Biochemist: The target is the bacterial pEK499-p136 HEPN domain-containing protein: MALSQEDNLLIQSYFTTAFLFELNNNDFLNSEFYKSLSFGDNYLKENLPTVGIDNQGTLLMGLYTMLVLPKEILSQKYPTEFNGLNNVIDTIQSASKSDYKSDSSGIDYIRHIRNSVAHAKVEFVPTISVTFTDQNSKGEICTITIPLEKVGVFLTALQSVFMKYIKVLQTNSTL

The starting binder is: RFRFYPSPEDLRELLEVYRELGKENGKDVTEEELEKLFDEIVKNDDDEKVYEFFDFVTDGEPFDF

Predicted structure:
Amino acid sequence: MALSQEDNLLIQSYFTTAFLFELNNNDFLNSEFYKSLSFGDNYLKENLPTVGIDNQGTLLMGLYTMLVLPKEILSQKYPTEFNGLNNVIDTIQSASKSDYKSDSSGIDYIRHIRNSVAHAKVEFVPTISVTFTDQNSKGEICTITIPLEKVGVFLTALQSVFMKYIKVLQTNSTL
Amino acid sequence: RFRFYPSPEDLRELLEVYRELGKENGKDVTEEELEKLFDEIVKNDDDEKVYEFFDFVTDGEPFDF
Repeated sequence: MALSQEDNLLIQSYFTTAFLFELNNNDFLNSEFYKSLSFGDNYLKENLPTVGIDNQGTLLMGLYTMLVLPKEILSQKYPTEFNGLNNVIDTIQSASKSDYKSDSSGIDYIRHIRNSVAHAKVEFVPTISVTFTDQNSKGEICTITIPLEKVGVFLTALQSVFMKYIKVLQTNSTL
Repeated sequence: RFRFYPSPEDLRELLEVYRELGKENGKDVTEEELEKLFDEIVKNDDDEKVYEFFDFVTDGEPFDF
């Protein structure tokens, strides 16, 4: 069975985004190869080394890829592992508050973070923290703050759940 | 210092988070067992062991250290 358009999108988006981090890990933007490249967009070529790859925008792209683009696939196929992300976030968050009625027995961190990223309601305090804000039509608000030095723990956990799905797709695909 | 791809430091911290969850569920993982697990994941590039360990600490599935 050929992969669905949605599954192909997930694979393409993940590999493209992960490639950016591999380039960053190899210091690509400071490499002689990068300096030798001819770009059609001169503005991009000149500014990219200053803007960099390892930044807040790339973090949001990664979260969008692994958390927003899958919609409900991860929570439906891997409910234990996906809901386990809430335990990870609860351990690493530094300040969180919710007046959502549905959060009365515990904040549903992963749902609120997904919504925050989808609506670009994410604020950074440089070198310190990131705060995710989710608000519904009833005016209920949830804010979740994670220290920047702990965000990698969350991303590692999220990637492990996401890759479980991707690896199954690649293993089970038929052409 | 954002890392989209797991670093050894991020992996170690994640495994410590899972170890703490295990204590809450009656699964007492020693420091030696955690270090062995970490080394095996890094050495073998075995991402599947990360979520297998999570399953162990949350619902008691068998896990070989």

All structures and outcomes here are computed, so better and worse refer to predictions, not measurements.

What happens with the binder mutations P to A at position 6 and L to Q at position 14?

Structural biologist: P6 touches target T156, and L14 touches target V88, V153, T156 and A157. Predicted binding is reduced, and the mutant cannot be placed reliably. Glutamine may suit that largely nonpolar patch poorly.

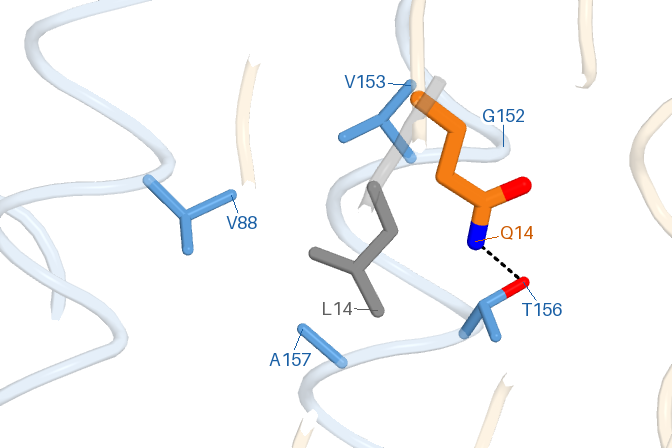
L to Q at position 14 (old side chain gray, new orange), with target V88, V153 and T156 in blue. The close-ups each come from a single predicted structure, whose polar contacts are dashed; some don't hold up in repeat predictions, and the text doesn't count them.

Biochemist: R to N at position 3 and V to F at position 50?

Structural biologist: R3 grazes target F21 and L155, and V50 grazes target S160. Predicted binding is improved, and both mutations carry forward. The binder shifts, bringing F50 against target T156, F2 against target D54 and F4 against target N24. Better seating of the N-terminal loop may help.

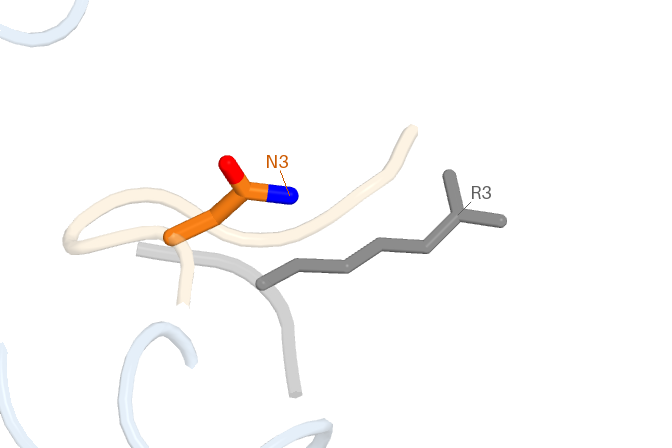
R to N at position 3, with the old binder overlaid on the new pose.

Biochemist: F to Q at position 2 and N to H at position 25?

Structural biologist: F2 nestles among target D54, N55, L59, L148 and V151, while binder N25 brushes target T80. This mutant is predicted to bind worse. H25 meets T80, but Q2 only skims D54, probably surrendering packing for little return.

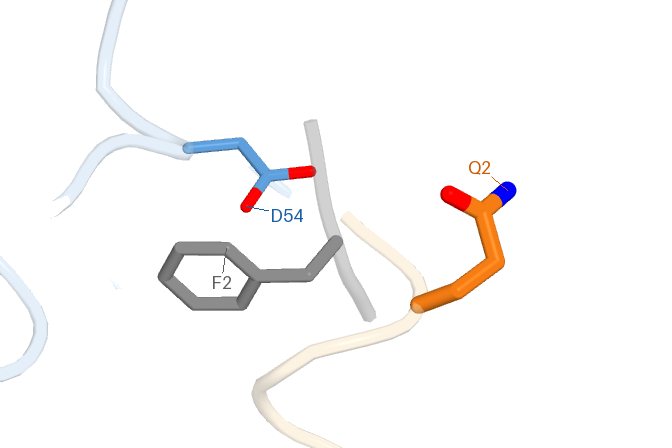
F to Q at position 2, overlaid near target D54.

Biochemist: F to L at position 4 and V to I at position 17?

Structural biologist: F4 fills a pocket including target F21, I53 and L155, and V17 touches target N87, V88 and T91. The mutant is inferior by the score. The pose moves, and of those partners L4 keeps F21 and I17 keeps T91. Leucine may underfill the pocket.

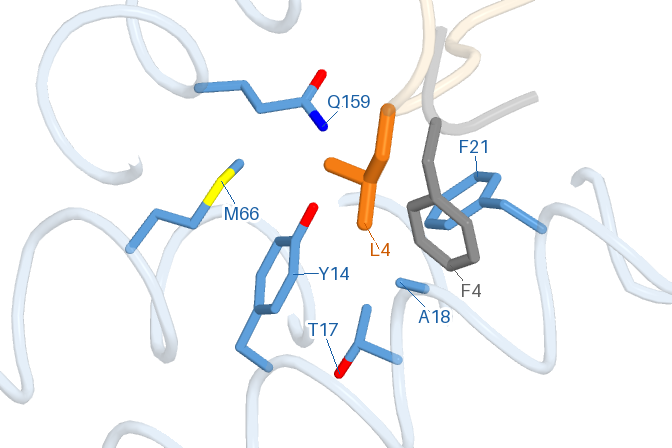
F to L at position 4, overlaid near target Y14, F21 and M66.

Biochemist: L to F at position 21 and F to V at position 50?

Structural biologist: L21, in helix 1, has no consistent partner, and F50 touches target T156. The mutant is superior by the score and becomes the best design so far. Binder F21 lies on target G84 and N87, and Y18 gains a hydrogen bond to target S160. Glycine plausibly leaves room for the ring.

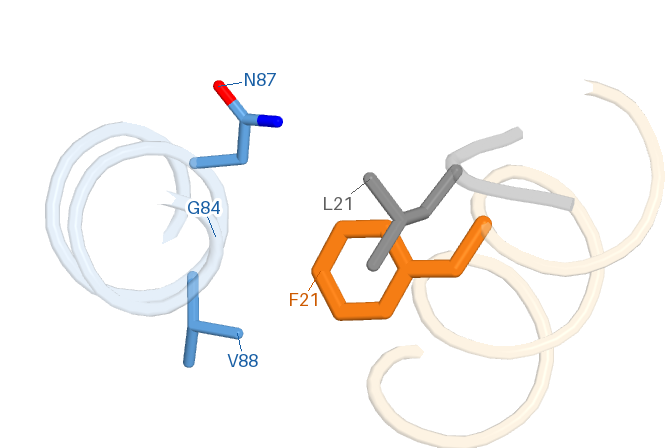
L to F at position 21, beside target G84, N87 and V88.

Biochemist: R to K at position 1 and F to Y at position 2?

Structural biologist: R1 forms a salt bridge with target D54. F2 hydrogen-bonds to D54 backbone to backbone and touches target L59, F124 and L148. Predicted binding is essentially unchanged, so neither is kept. Y2 preserves the packing, while K1 loses the bridge, which seems dispensable.

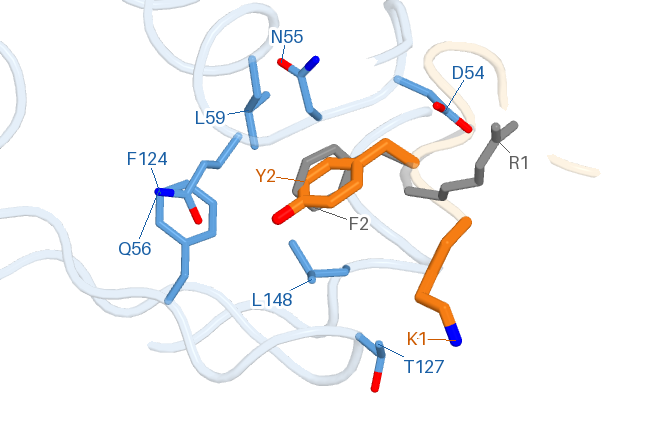
R to K at position 1 and F to Y at position 2, near target D54, F124 and L148.

Biochemist: F to L at position 2 and N to P at position 3?

Structural biologist: F2 sits as before, and N3 grazes target V151 and G152. Predicted binding is reduced. P3 gains target L148 and E149, but L2 loses target Q56 and F124. Thinner packing or a stiffer loop could be responsible.

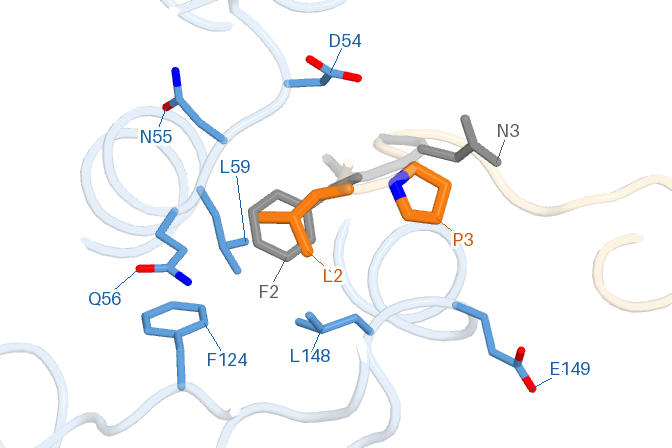
F to L at position 2 and N to P at position 3, near target L59, L148 and E149.

Biochemist: R to D at position 1 and Y to H at position 5?

Structural biologist: R1 pairs with target D54, while Y5 rests on target F21 and N25 and hydrogen-bonds to target E22. Predicted binding is about the same, and neither is adopted. Both polar links vanish, but H5 still covers F21 and N25, suggesting that ring packing matters more.

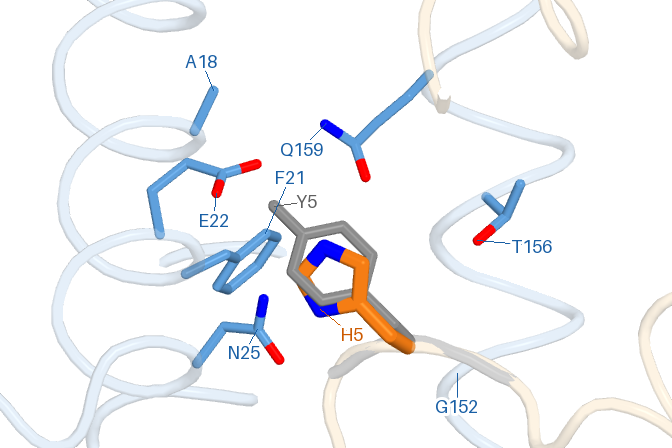
Y to H at position 5, beside target F21, E22 and N25.

Biochemist: V to L at position 50 and Y to Q at position 51?

Structural biologist: In helix 3, V50 skims target T156 and S160. Y51 covers target Q159, S160 and M163, hydrogen-bonding to Q159. The mutant is predicted to bind far worse. L50 adds little and Q51 holds only S160, so losing the ring is the likelier cause.

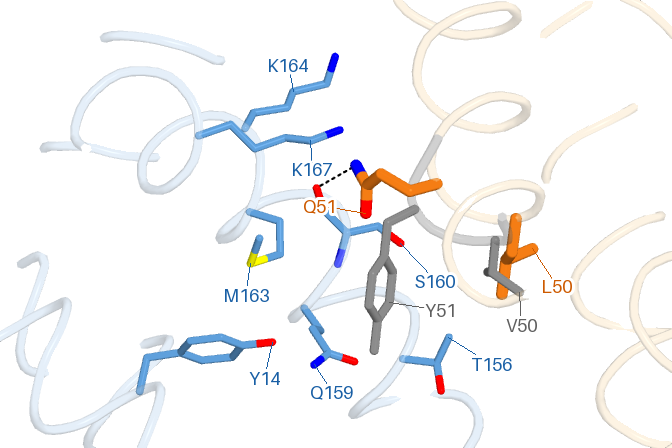
V to L at position 50 and Y to Q at position 51, near target Q159, S160 and M163.

Biochemist: N to R at position 3 and Y to F at position 18?

Structural biologist: N3 brushes target V151 and G152, and Y18 hydrogen-bonds to target S160. Predicted binding is reduced. R3 remains peripheral, while F18 touches target A157 but lacks the hydroxyl for that bond, a probable cost.

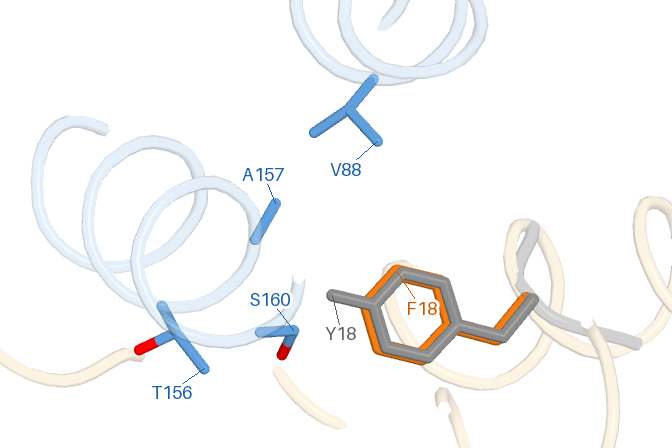
Y to F at position 18, near target A157 and S160.

Biochemist: F to M at position 4 and F to L at position 21?

Structural biologist: F4 occupies its pocket, and binder F21 covers target G84 and N87. Predicted binding is greatly reduced. In a shifted pose, M4 meets target N55 and L59, and L21 retains only N87. Flexible chains may replace these rings poorly.

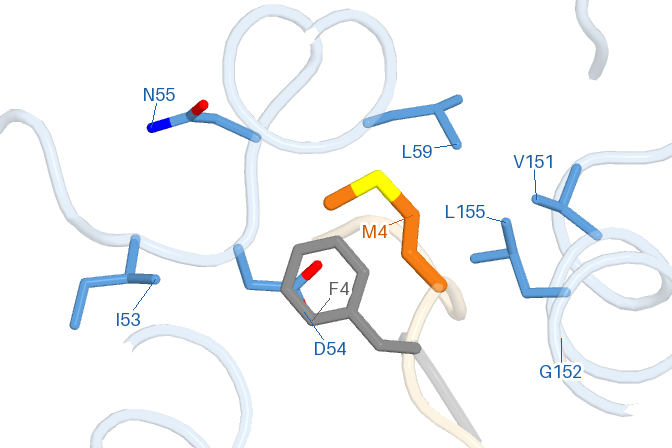
F to M at position 4, near target N55, L59 and L155.

Biochemist: N to L at position 3 and F to Y at position 4?

Structural biologist: N3 lies lightly against target V151 and G152, and F4 is in its pocket. The result is inferior by the score. The binder moves, with L3 reaching target Y14, M66 and F162, and Y4 losing target N24, I53, D54 and T58. The hydroxyl may fit badly, or leucine may draw the loop away.

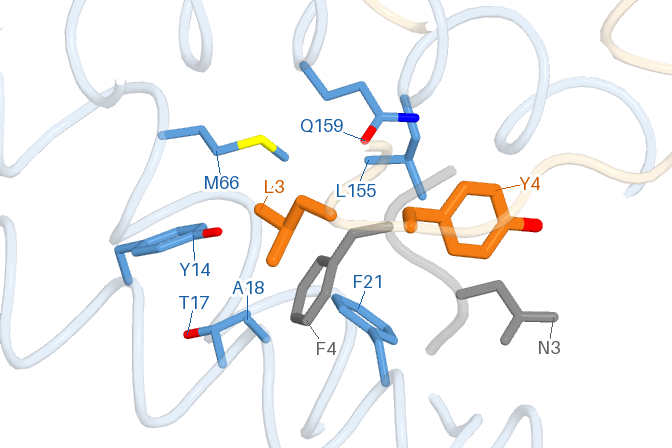
N to L at position 3 and F to Y at position 4, overlaid near target Y14, F21 and L155.

Biochemist: R to F at position 1 and V to E at position 50?

Structural biologist: R1 bridges to target D54, and V50 grazes target T156 and S160. Predicted binding is sharply reduced, with no trustworthy pose to explain it. Partly burying glutamate's charge is one possibility.

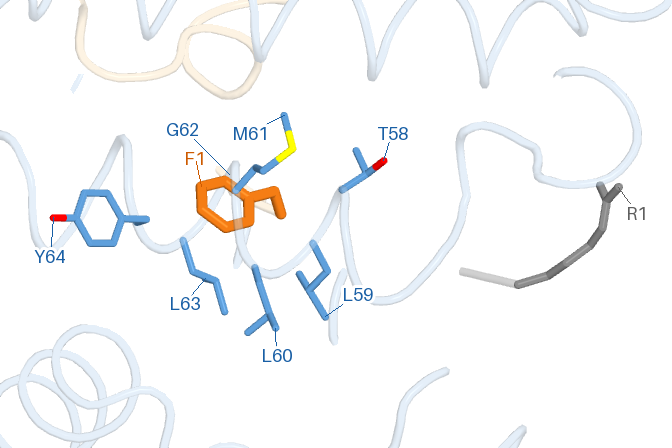
R to F at position 1, placed on the earlier pose near target T58, L59 and L60.

Biochemist: F to Y at position 21 and E to I at position 48?

Structural biologist: Binder F21 rests on target G84 and N87, and E48 brushes target K167. The mutant is predicted to bind worse. Y21 keeps both partners and hydrogen-bonds to target T80's backbone, while I48 skims target M163. These contacts don't explain the decline.

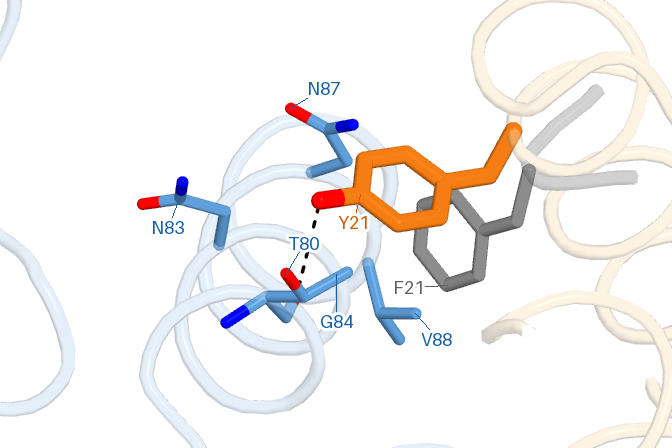
F to Y at position 21, beside target T80, G84 and N87.

Biochemist: E to K at position 20 and N to L at position 25?

Structural biologist: Neither residue touches the target consistently. The mutant is far inferior by the score. Neither replacement finds a partner, and binder T58 loses a backbone hydrogen bond to target K164. So large a drop remains unexplained.

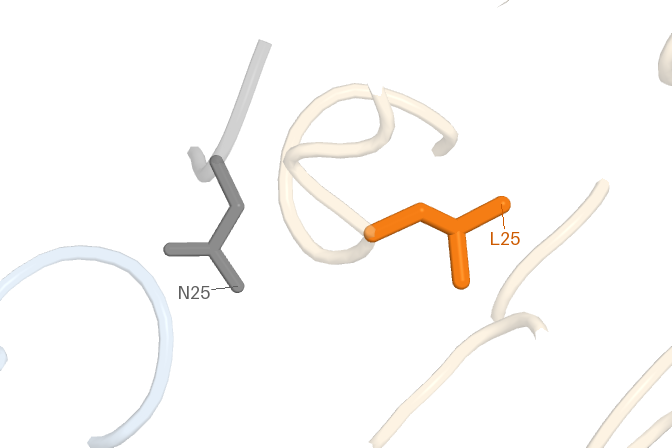
N to L at position 25, with the old binder overlaid on the new pose.

Biochemist: F to R at position 4 and Y to F at position 5?

Structural biologist: Both rings touch target F21, and Y5 also bonds to target E22. Predicted binding is much reduced. The pose changes, R4 leaves the pocket, and F5 keeps F21 but loses E22. The pocket probably disfavors a charge.

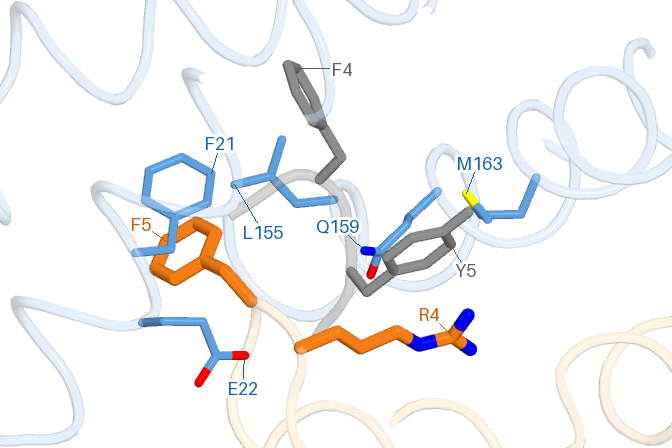
F to R at position 4 and Y to F at position 5, overlaid near target F21, E22 and Q159.

Biochemist: F to D at position 2 and L to I at position 14?

Structural biologist: F2 lies against target D54, L59 and their neighbors, and L14 against target V88, V153 and T156. This mutant is predicted to bind far worse, and its placement is uncertain. Aspartate may repel D54, and isoleucine's branching may fit poorly.

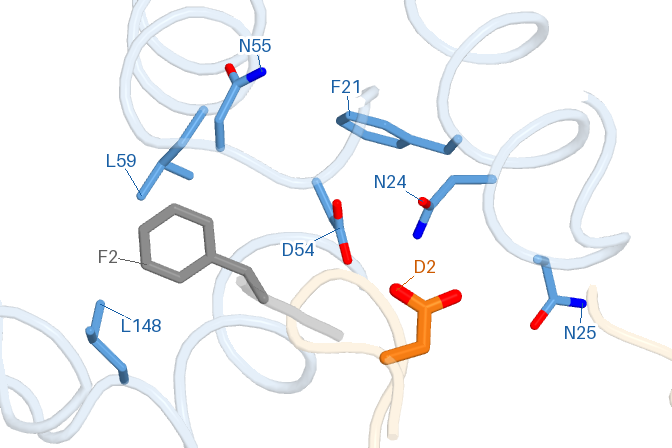
F to D at position 2, placed on the earlier pose near target D54, N55 and L59.

Biochemist: F to N at position 2 and D to Y at position 47?

Structural biologist: F2 has those same partners, and D47 sits near the likewise negative target E22. Predicted binding is improved, and both are kept. N2 hydrogen-bonds to target N24 and N25, and N3 to target D54, while Y47 has no regular partner. The new bonds may offset lost packing, and removing repulsion may help, but the mutations' effects can't be separated.

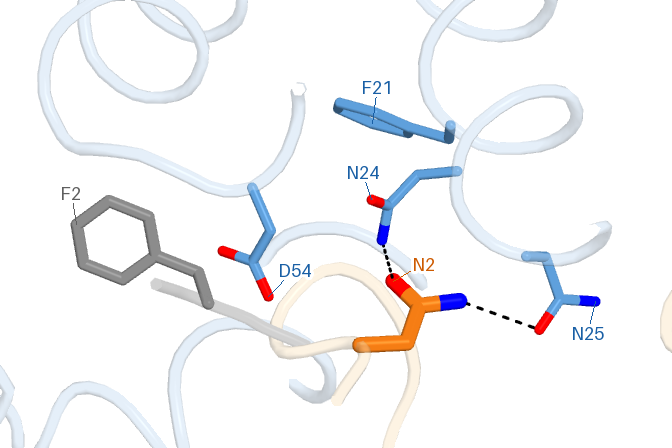
F to N at position 2, overlaid near target N24, N25 and D54.

Biochemist: Which design is best overall?

Structural biologist: That mutant, predicted to bind far better than the start through changes that leave N2, N3, F21 and Y47 in the binder: RNNFYPSPEDLRELLEVYREFGKENGKDVTEEELEKLFDEIVKNDDYEKVYEFFDFVTDGEPFDF

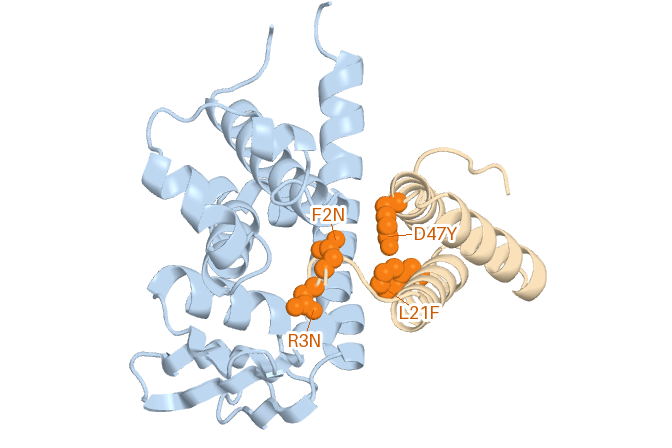
The final complex, with the target pale blue, the binder pale orange and changed side chains as orange spheres.

Biochemist: What does this target want from a binder?

Structural biologist: The predictions favor a loop anchored by F4 among target F21, I53 and L155, with a ring at position 5. Position 2 accepts aromatic packing or, alongside N3, asparagine's hydrogen bonds.

In helix 1, they favor nonpolar L14, Y18's hydroxyl toward target S160, and phenylalanine at position 21 over target G84. In helix 3, they favor Y51 across target Q159 and M163. Binder D10 and D55 add modelled salt bridges to target K150 and K164, and F54 adds packing, though none of these three is varied.

Since the mutations come in pairs, each preference is an inference. The predictions argue against replacing F4, putting glutamine at 14 or 51, and placing acidic side chains at 2, 50 and perhaps 47.